# A nanobody against the SEC22 longin domain

The target is the longin domain of protein transport protein SEC22 from Yarrowia lipolytica.

Target sequence: LIMRASDGLPLSASVDDGQENLSEQKKQCKLVTQKLSANSADRASIESGNYVIHYLMKDGIVYYCISESSYPRKLAFSYLDELDREFQKSHGQEALKEGVRPYKFVEFDTFM

Starting nanobody, numbered sequentially rather than by an antibody scheme: EVQLVESGGGLVQPGGSLRLSCAASGFTFRNSLMSWVRQAPGKGLEWIGRINIRSITYYNPSLKSLVTISRDNSKNTLYLQMNSLRAEDTATYYCARALLIIDTEDPIFLIWGQGTTVTVSS

Predicted structure:
């Protein structure tokens, strides 16, 4: 899940997966984005029930990965670093413009 | 529409007791970490305590002897019991839904209630 940090606008999401049990955690990602600021850590892991929400915030974009508690955090952050590189390469400056609609970058979700 | 609605505030005499309620809707309350925070007139926010999904509580050390946090998951309701109230406990009391950052246990307060006002005066 990729969001614009300034307003929490969802920009792209992985093709689901159908993990319906993650609906609550996906809602929490939007709420977390609304609370992040320049003073917040660039990356962190957040406990949410039996799941962990991992985020990477960079250049006005927030990347999320939701995993089970047992999933190695190092792998989650490695995945987020890769998402950042690929998304910035393709869409970074366009995503920060006003008027971008939710999920405008749907073609990117095949990478995810 | 996620909502947290505090109630039970009002006027109480010094030495008295009061129980505040926070009714939750729009999210899975039983799976949520909940907190109480207060703000005295003209002052900043003061954290009172939190209760996790297993009903384990953590309190601000300066308030620990005065307060008890509990939850009733069947009613989606968070409670704050306050005893031996003093004039300095006059404040607006807020409930909040939070998450914790794993390594630091720093809270992220996702949703706040509107607050309920407690006045401790003769």
């Amino acid at each position: 899940l990729i969001m614009r940090a300034s307003d929490g606008l969802p920009l792209s999401a992985s093709v689901d997966d159908g993990q319906e049990n993650l609906s609550e955690q996906k809602k929490q990602c939007k709420l977390v984005t609304q609370k992040l600021s320049a003073n917040s850590a660039d990356r962190a892991s957040i406990e949410s029930g039996n799941y962990v929400i991992h985020y990477l915030m960079k250049d006005g974009i927030v990347y999320y990965c939701i995993s089970e508690s047992s999933y190695p955090r190092k792998l989650a952050f490695s995945y987020l670093d890769e998402l950042d590189r690929e998304f910035q390469k393709s869409h970074g400056q366009e995503a920060l413009k006003e008027g971008v609609r939710p999920y405008k970058f749907v073609e990117f979700d095949t990478f995810m | 529409e996620v909502q947290l609605v505090e109630s039970g505030g009002g006027l109480v005499q010094p030495g008295g007791s009061l129980r505040l309620s926070c009714a939750a809707s729009g999210f899975t309350f039983r799976n949520s970490l909940m907190s109480w925070v207060r703000q005295a007139p003209g002052k900043g926010l003061e954290w009172i305590g939190r209760i996790n999904i297993r009903s384990i509580t953590y309190y601000n050390p300066s308030l620990k002897s005065l307060v008890t946090i509990s939850r009733d998951n069947s009613k989606n309701t968070l409670y704050l019991q306050m005893n031996s109230l003093r004039a300095e406990d006059t404040a607006t009391y807020y409930c909040a839904r939070a998450l914790l950052i794993i390594d630091t246990e720093d809270p992220i307060f996702l949703i706040w209630g509107q607050g309920t006002t407690v006045t401790v005066s003769s």

All structures and outcomes here are computed predictions, and none has been checked by experiment.

## The flanks of the binding site

Problem 1. Binder Leu110, in CDR3, rests against Leu31 on a target helix. What does p.Leu110Met do?

Solution. The mutation is predicted to be harmless but brings no gain, so the starting design remains the baseline. Methionine reaches target Gln28 as well as Leu31, and either hydrophobic side chain seems adequate here.

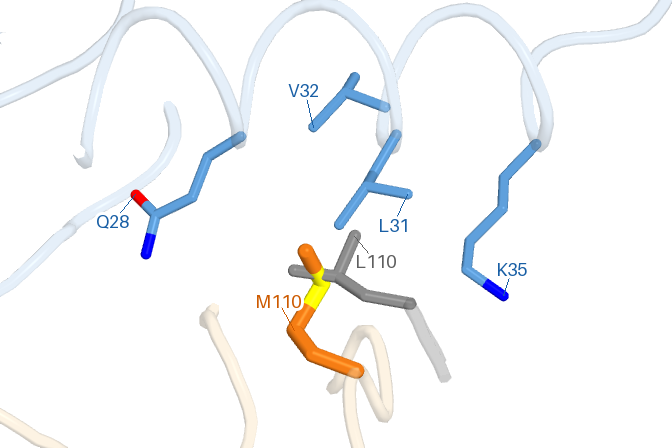
Close-up of p.Leu110Met, with the old side chain gray, the new one orange, and target Gln28, Leu31, Val32 and Lys35 blue. Only one of the repeated predictions is pictured each time, with dashes for its possible hydrogen bonds; some don't hold up in repeat predictions, and the text doesn't count them.

Problem 2. In the binder's CDR1, Phe27 only grazes target Glu24. How does p.Phe27Lys fare?

Solution. The prediction is neutral, and phenylalanine stays. Lysine finds no lasting contact with the target, which suggests that placing an opposite charge nearby is not enough to form a salt bridge.

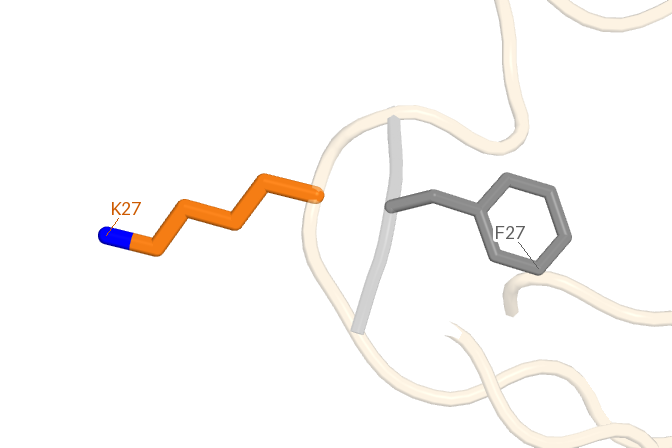
The site of p.Phe27Lys, with the old binder laid onto the new pose.

Problem 3. Binder Asp106 lies in CDR3 without steadily touching the target. What follows from p.Asp106Glu?

Solution. No real change is predicted, and the baseline stands. Glutamate keeps the charge and adds length, but it makes no steady contact either.

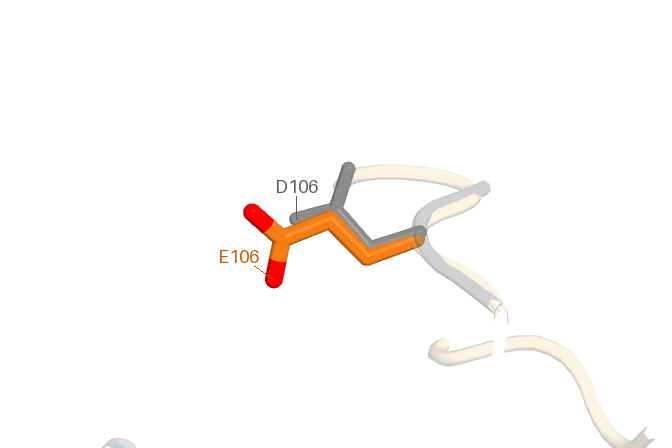
Close-up of p.Asp106Glu in the binder.

## The target strand and the loops around it

Problem 4. The backbone of binder Leu100, in CDR3, forms a hydrogen bond with the backbone of Glu47 in a target strand. What happens with p.Leu100Pro?

Solution. This is predicted to be very harmful and is discarded. The nanobody can no longer be placed on the target with confidence. Proline lacks an amide hydrogen and restricts backbone shape, so it probably disrupts the pairing with the strand.

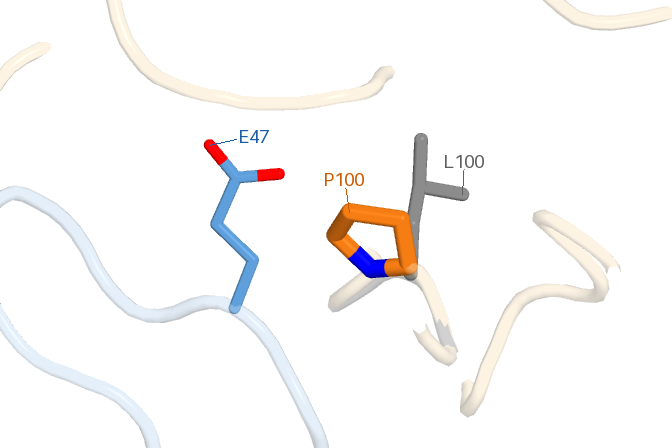
The mutation p.Leu100Pro beside target Glu47.

Problem 5. Binder Arg54, in CDR2, has no stable partner on the target. Does p.Arg54Ser matter?

Solution. It is predicted to be harmless, with no advantage that would carry it forward. Serine also lacks a partner, although elsewhere binder Leu110 now meets target Gln28. The charge at position 54 appears dispensable.

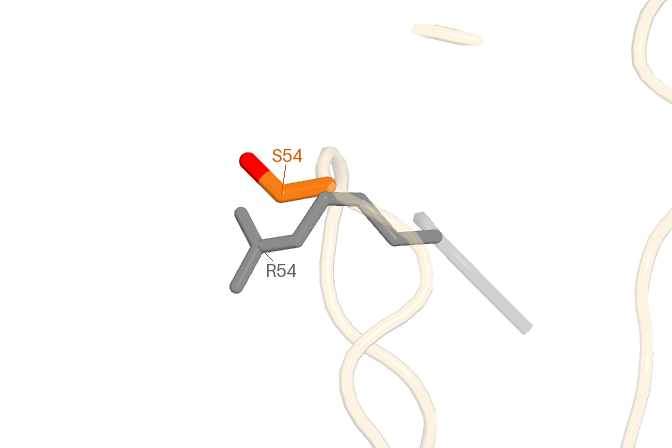
Close-up of p.Arg54Ser in the binder.

Problem 6. Binder Phe109, in CDR3, makes only glancing contact with target Lys35. What is the effect of p.Phe109Gln?

Solution. The predicted effect is harmful, so phenylalanine is retained. No reliable binding arrangement emerges. Such a faint original contact does not explain this, but the ring may support the shape of the loop.

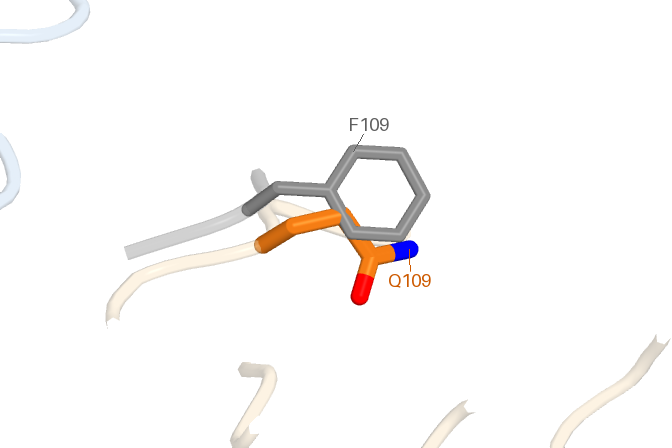
Close-up of p.Phe109Gln in the binder.

Problem 7. In CDR3, binder Asp103 forms a salt bridge with target Arg73. How does p.Asp103Glu compare?

Solution. It is predicted to be slightly helpful and enters the baseline. Glutamate keeps the salt bridge, lies against target Ala44, Ser45 and Arg73, and hydrogen-bonds to the Ser45 backbone. Elsewhere, binder Leu110 gains contact with target Gln28, while binder Ile102 loses contact with target Ile46. The extra methylene probably lets the acid reach the strand and the arginine together.

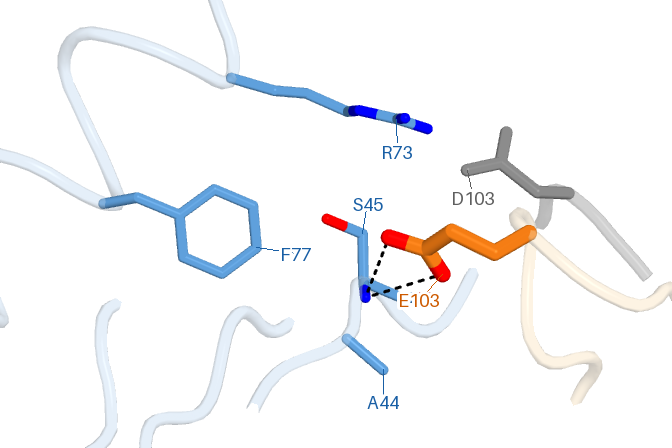
The mutation p.Asp103Glu among target Ala44, Ser45, Arg73 and Phe77.

## The CDR3 stretch near the target helix

Problem 8. With Glu103 in place, binder Leu110 touches target Gln28 and Leu31. What does p.Leu110Met do in this setting?

Solution. The swap is predicted to be neutral and is not adopted. Methionine covers the same target residues, apparently offering nothing that leucine lacks.

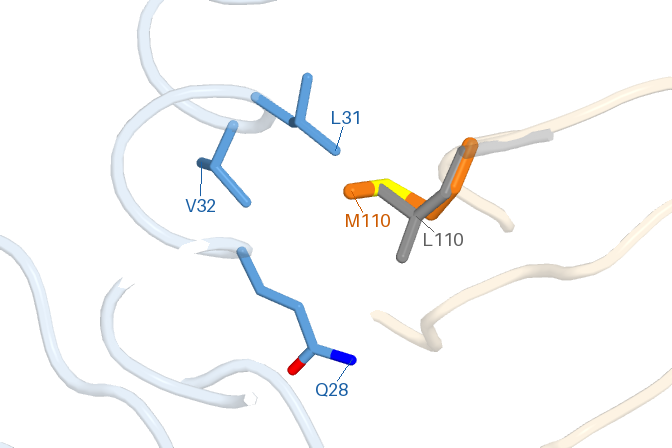
The mutation p.Leu110Met with target Gln28, Leu31 and Val32.

Problem 9. Binder Phe109 still just brushes target Lys35. What comes of p.Phe109Asp?

Solution. This round is predicted to be harmful, leaving the baseline unchanged. Aspartate only skims the lysine and forms no salt bridge. Binder Ile111 gains contact with target Leu31, and binder Ile53 loses contact with target Gly49. Since glutamine and aspartate both do worse, the loop may need a bulky hydrophobic residue here.

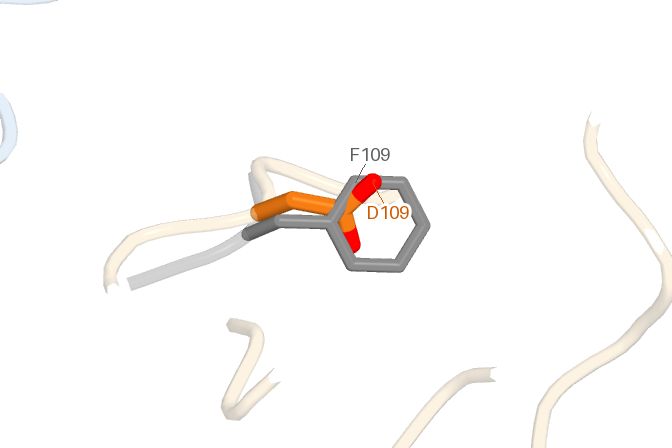
Close-up of p.Phe109Asp in the binder.

Problem 10. Binder Asp106 has no steady target contact in the Glu103 baseline. How does p.Asp106Glu fare here?

Solution. The mutation is predicted to be harmless but no better, and aspartate stays. Glutamate again finds no partner. A hydrogen bond appears between binder Thr28 and target Glu24, without an overall gain.

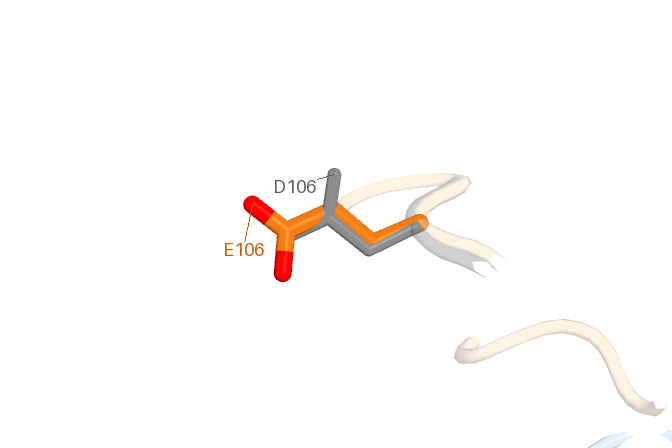
The binder site of p.Asp106Glu.

Problem 11. Next along CDR3, binder Pro107 also makes no lasting contact with the target. What does p.Pro107Glu do?

Solution. The change is predicted to be helpful, and Glu107 joins Glu103 in the baseline. The new side chain has no steady target contact, so contacts do not explain the gain. Removing proline may let the loop settle more comfortably, or the added charge may act at a distance.

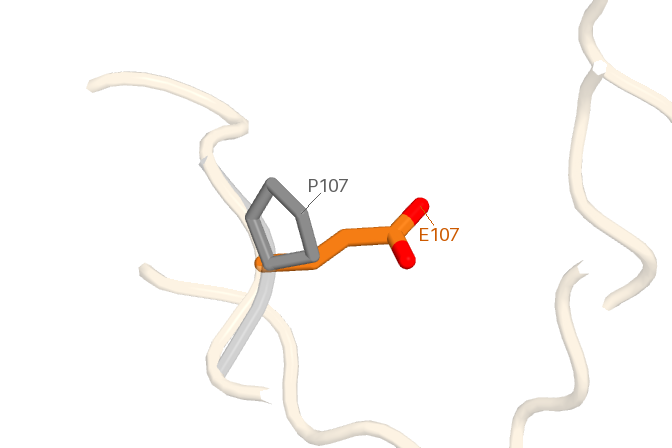
Close-up of p.Pro107Glu in the binder.

Problem 12. In the baseline carrying Glu107, binder Leu110 sits against target Gln28 and Leu31. What is the result of p.Leu110Met now?

Solution. Once more the prediction is neutral, and leucine is kept. Methionine preserves those contacts, while binder Ile108 loses its packing against target Ile46. Leucine and methionine look interchangeable across these backgrounds.

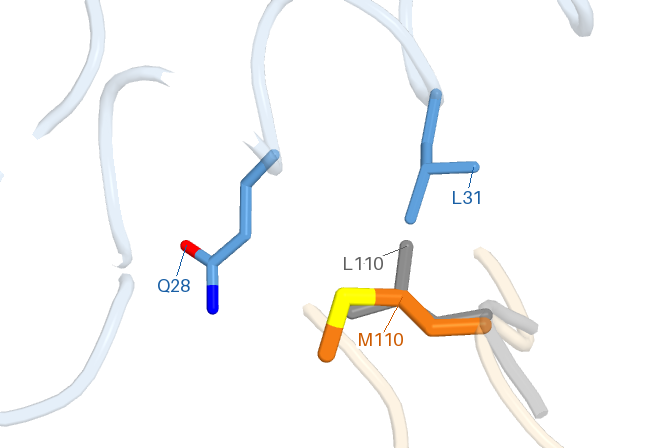
The mutation p.Leu110Met beside target Gln28 and Leu31.

## Around target Glu47 and Gly49

Problem 13. Binder Leu100 pairs with target Glu47 through the backbone. What happens with p.Leu100Lys?

Solution. Lysine is predicted to be harmless, yet it does not displace the baseline. It keeps the backbone hydrogen bond, lies along Glu47 and forms a salt bridge with it. Meanwhile, binder Glu103 loses its packing against target Arg73. That loss, or the cost of drawing charges away from water, may cancel the benefit of the new bridge.

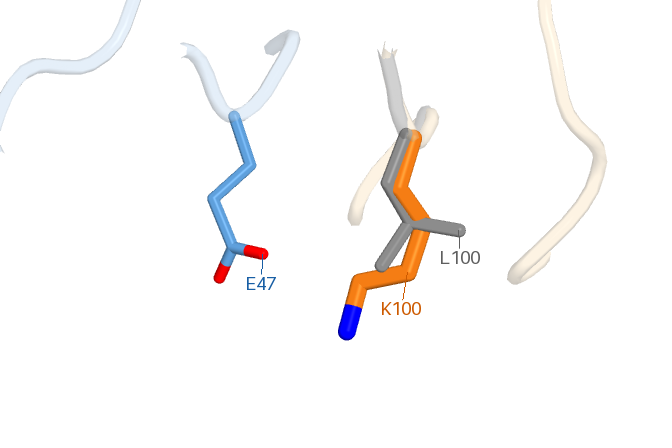
The mutation p.Leu100Lys beside target Glu47.

Problem 14. Starting again from binder Leu100 and its backbone bond to target Glu47, how does p.Leu100Phe fare?

Solution. The predicted outcome is harmful, and leucine remains. The bond survives, phenylalanine leans on Glu47, and binder Asn31 gains a backbone hydrogen bond with target Gly49. However, binder Leu99 loses contact with target Gln28, as does binder Ile102 with target Val52. The rigid ring may disturb neighbouring packing in a way that flexible lysine largely avoids.

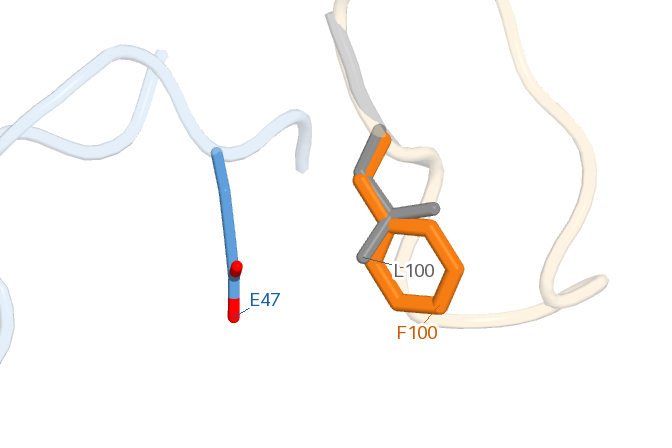
The mutation p.Leu100Phe beside target Glu47.

Problem 15. Binder Asn31, in CDR1, lightly touches Gly49 and Asn50 in a target loop. What follows from p.Asn31Thr?

Solution. It is predicted to make little difference, so asparagine stays. Threonine retains only a faint contact with Gly49, suggesting that neither side chain contributes much.

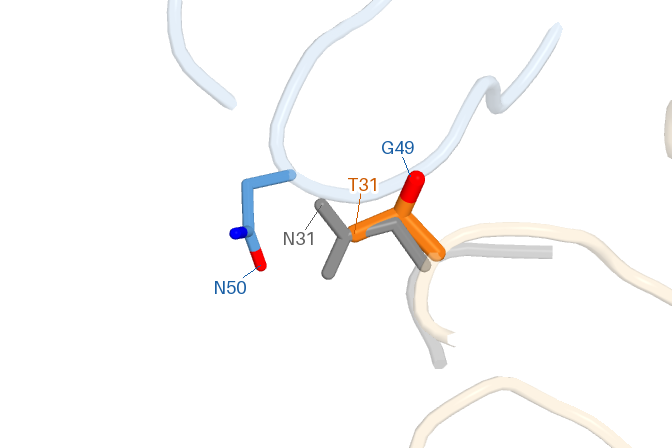
The mutation p.Asn31Thr near target Gly49 and Asn50.

## Around target Glu24

Problem 16. At the base of CDR3, binder Arg97 forms a salt bridge with Glu24 on the target helix. What does p.Arg97Asn do?

Solution. The mutation is predicted to be helpful and becomes part of the baseline. Asparagine makes no steady target contact, but binder Thr28 now hydrogen-bonds to Glu24 through both backbone and side chain. Removing the long arginine probably lets Glu24 settle against CDR1, an arrangement that seems worth more than the salt bridge.

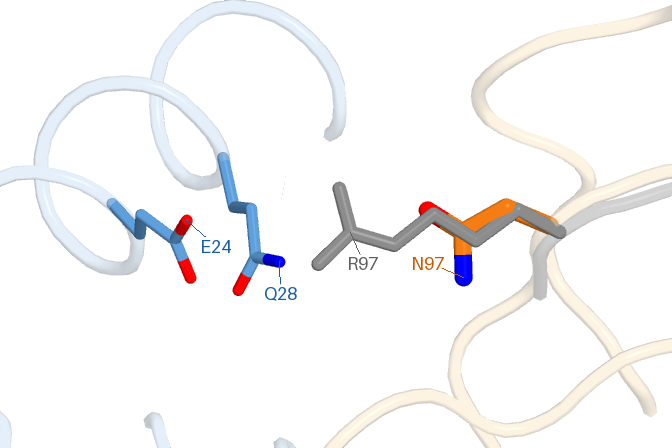
The mutation p.Arg97Asn with target Glu24 and Gln28.

Problem 17. Binder Thr28, in CDR1, now holds target Glu24 by backbone and side-chain hydrogen bonds. How does p.Thr28Lys compare?

Solution. The prediction is that it is probably harmful, and threonine is kept. Lysine preserves the backbone bond and rests against Glu24, but the side-chain bond disappears and no salt bridge replaces it. A short hydroxyl-bearing side chain may fit this spacing better than a long charged one.

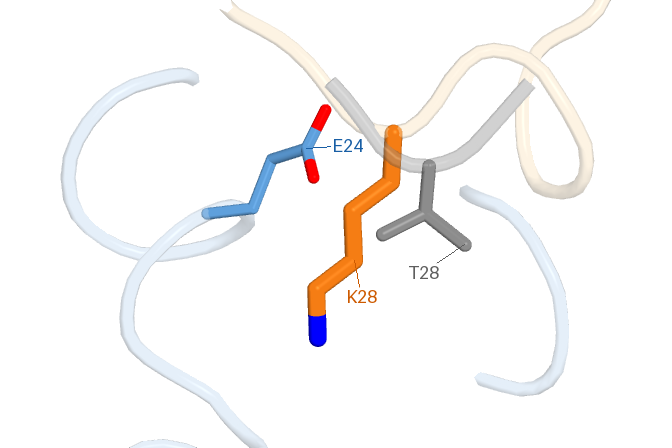
The mutation p.Thr28Lys beside target Glu24.

## Around target Ala44 and Ser45

Problem 18. Binder Ile101, in CDR3, has only slight contact with target Ala44, Ser45 and Ile46. What is the effect of p.Ile101Thr?

Solution. Threonine is predicted to be harmful and is not carried forward. It still brushes Ser45 and Ile46, but binder Glu103 loses its packing against Ala44 and Ser45 and its hydrogen bond to the Ser45 backbone. New contacts of binder Leu110 with target Val32, and of binder Ile111 with target Leu31, do not compensate. The larger, nonpolar isoleucine probably helps position the loop along the strand.

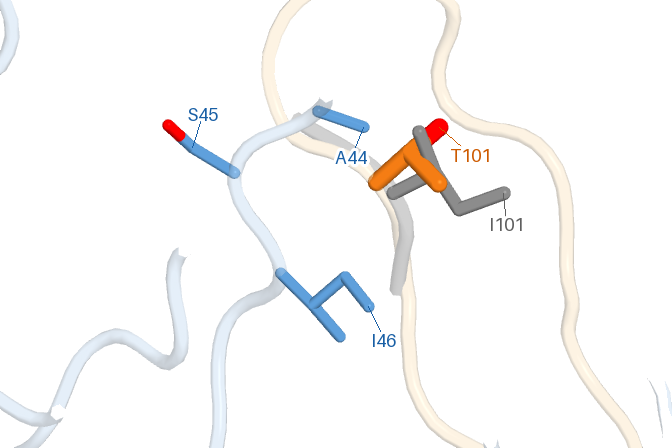
The mutation p.Ile101Thr with target Ala44, Ser45 and Ile46.

## The whole interface

The best design carries p.Arg97Asn/p.Asp103Glu/p.Pro107Glu. Together these mutations are predicted to be very helpful relative to the start, although confidence in the modelled interface is only moderate.

Final sequence: EVQLVESGGGLVQPGGSLRLSCAASGFTFRNSLMSWVRQAPGKGLEWIGRINIRSITYYNPSLKSLVTISRDNSKNTLYLQMNSLRAEDTATYYCANALLIIETEDEIFLIWGQGTTVTVSS

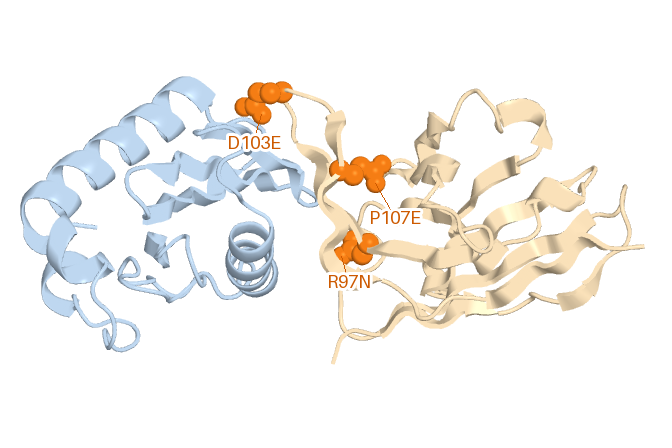
The whole final complex, with the target pale blue, the binder pale orange, and side chains that differ from the start as orange spheres.

The predictions favor a CDR3 that pairs with the target strand, with backbone hydrogen bonds from binder Leu100 to target Glu47 and from binder Ile102 to target Ser45. Hydrophobic side chains surround this pairing. Binder Leu99 meets target Gln28, Ile46 and Ser48, and binder Ile102 meets target Ser45, Glu47 and Val52. Binder Ile108 covers target Lys35 and Ile46, while leucine or methionine at binder position 110 covers target Gln28 and Leu31. At target Gly49, binder Asn31 adds a backbone hydrogen bond and binder Ile53 adds packing.

For polar contacts, the predictions favor the right reach over simple charge matching. Glutamate at binder position 103 spans target Ser45 and Arg73 and is slightly preferred to aspartate. Target Glu24 is best served by threonine at binder position 28, with asparagine rather than arginine at 97. Glutamate is also preferred to proline at binder position 107, despite having no steady partner.

The binder changes to avoid are proline above all at position 100, phenylalanine at the same place, and probably lysine at 28. The predictions also favor keeping Ile101 and Phe109 over the polar replacements tried, even though both make little direct contact with the target.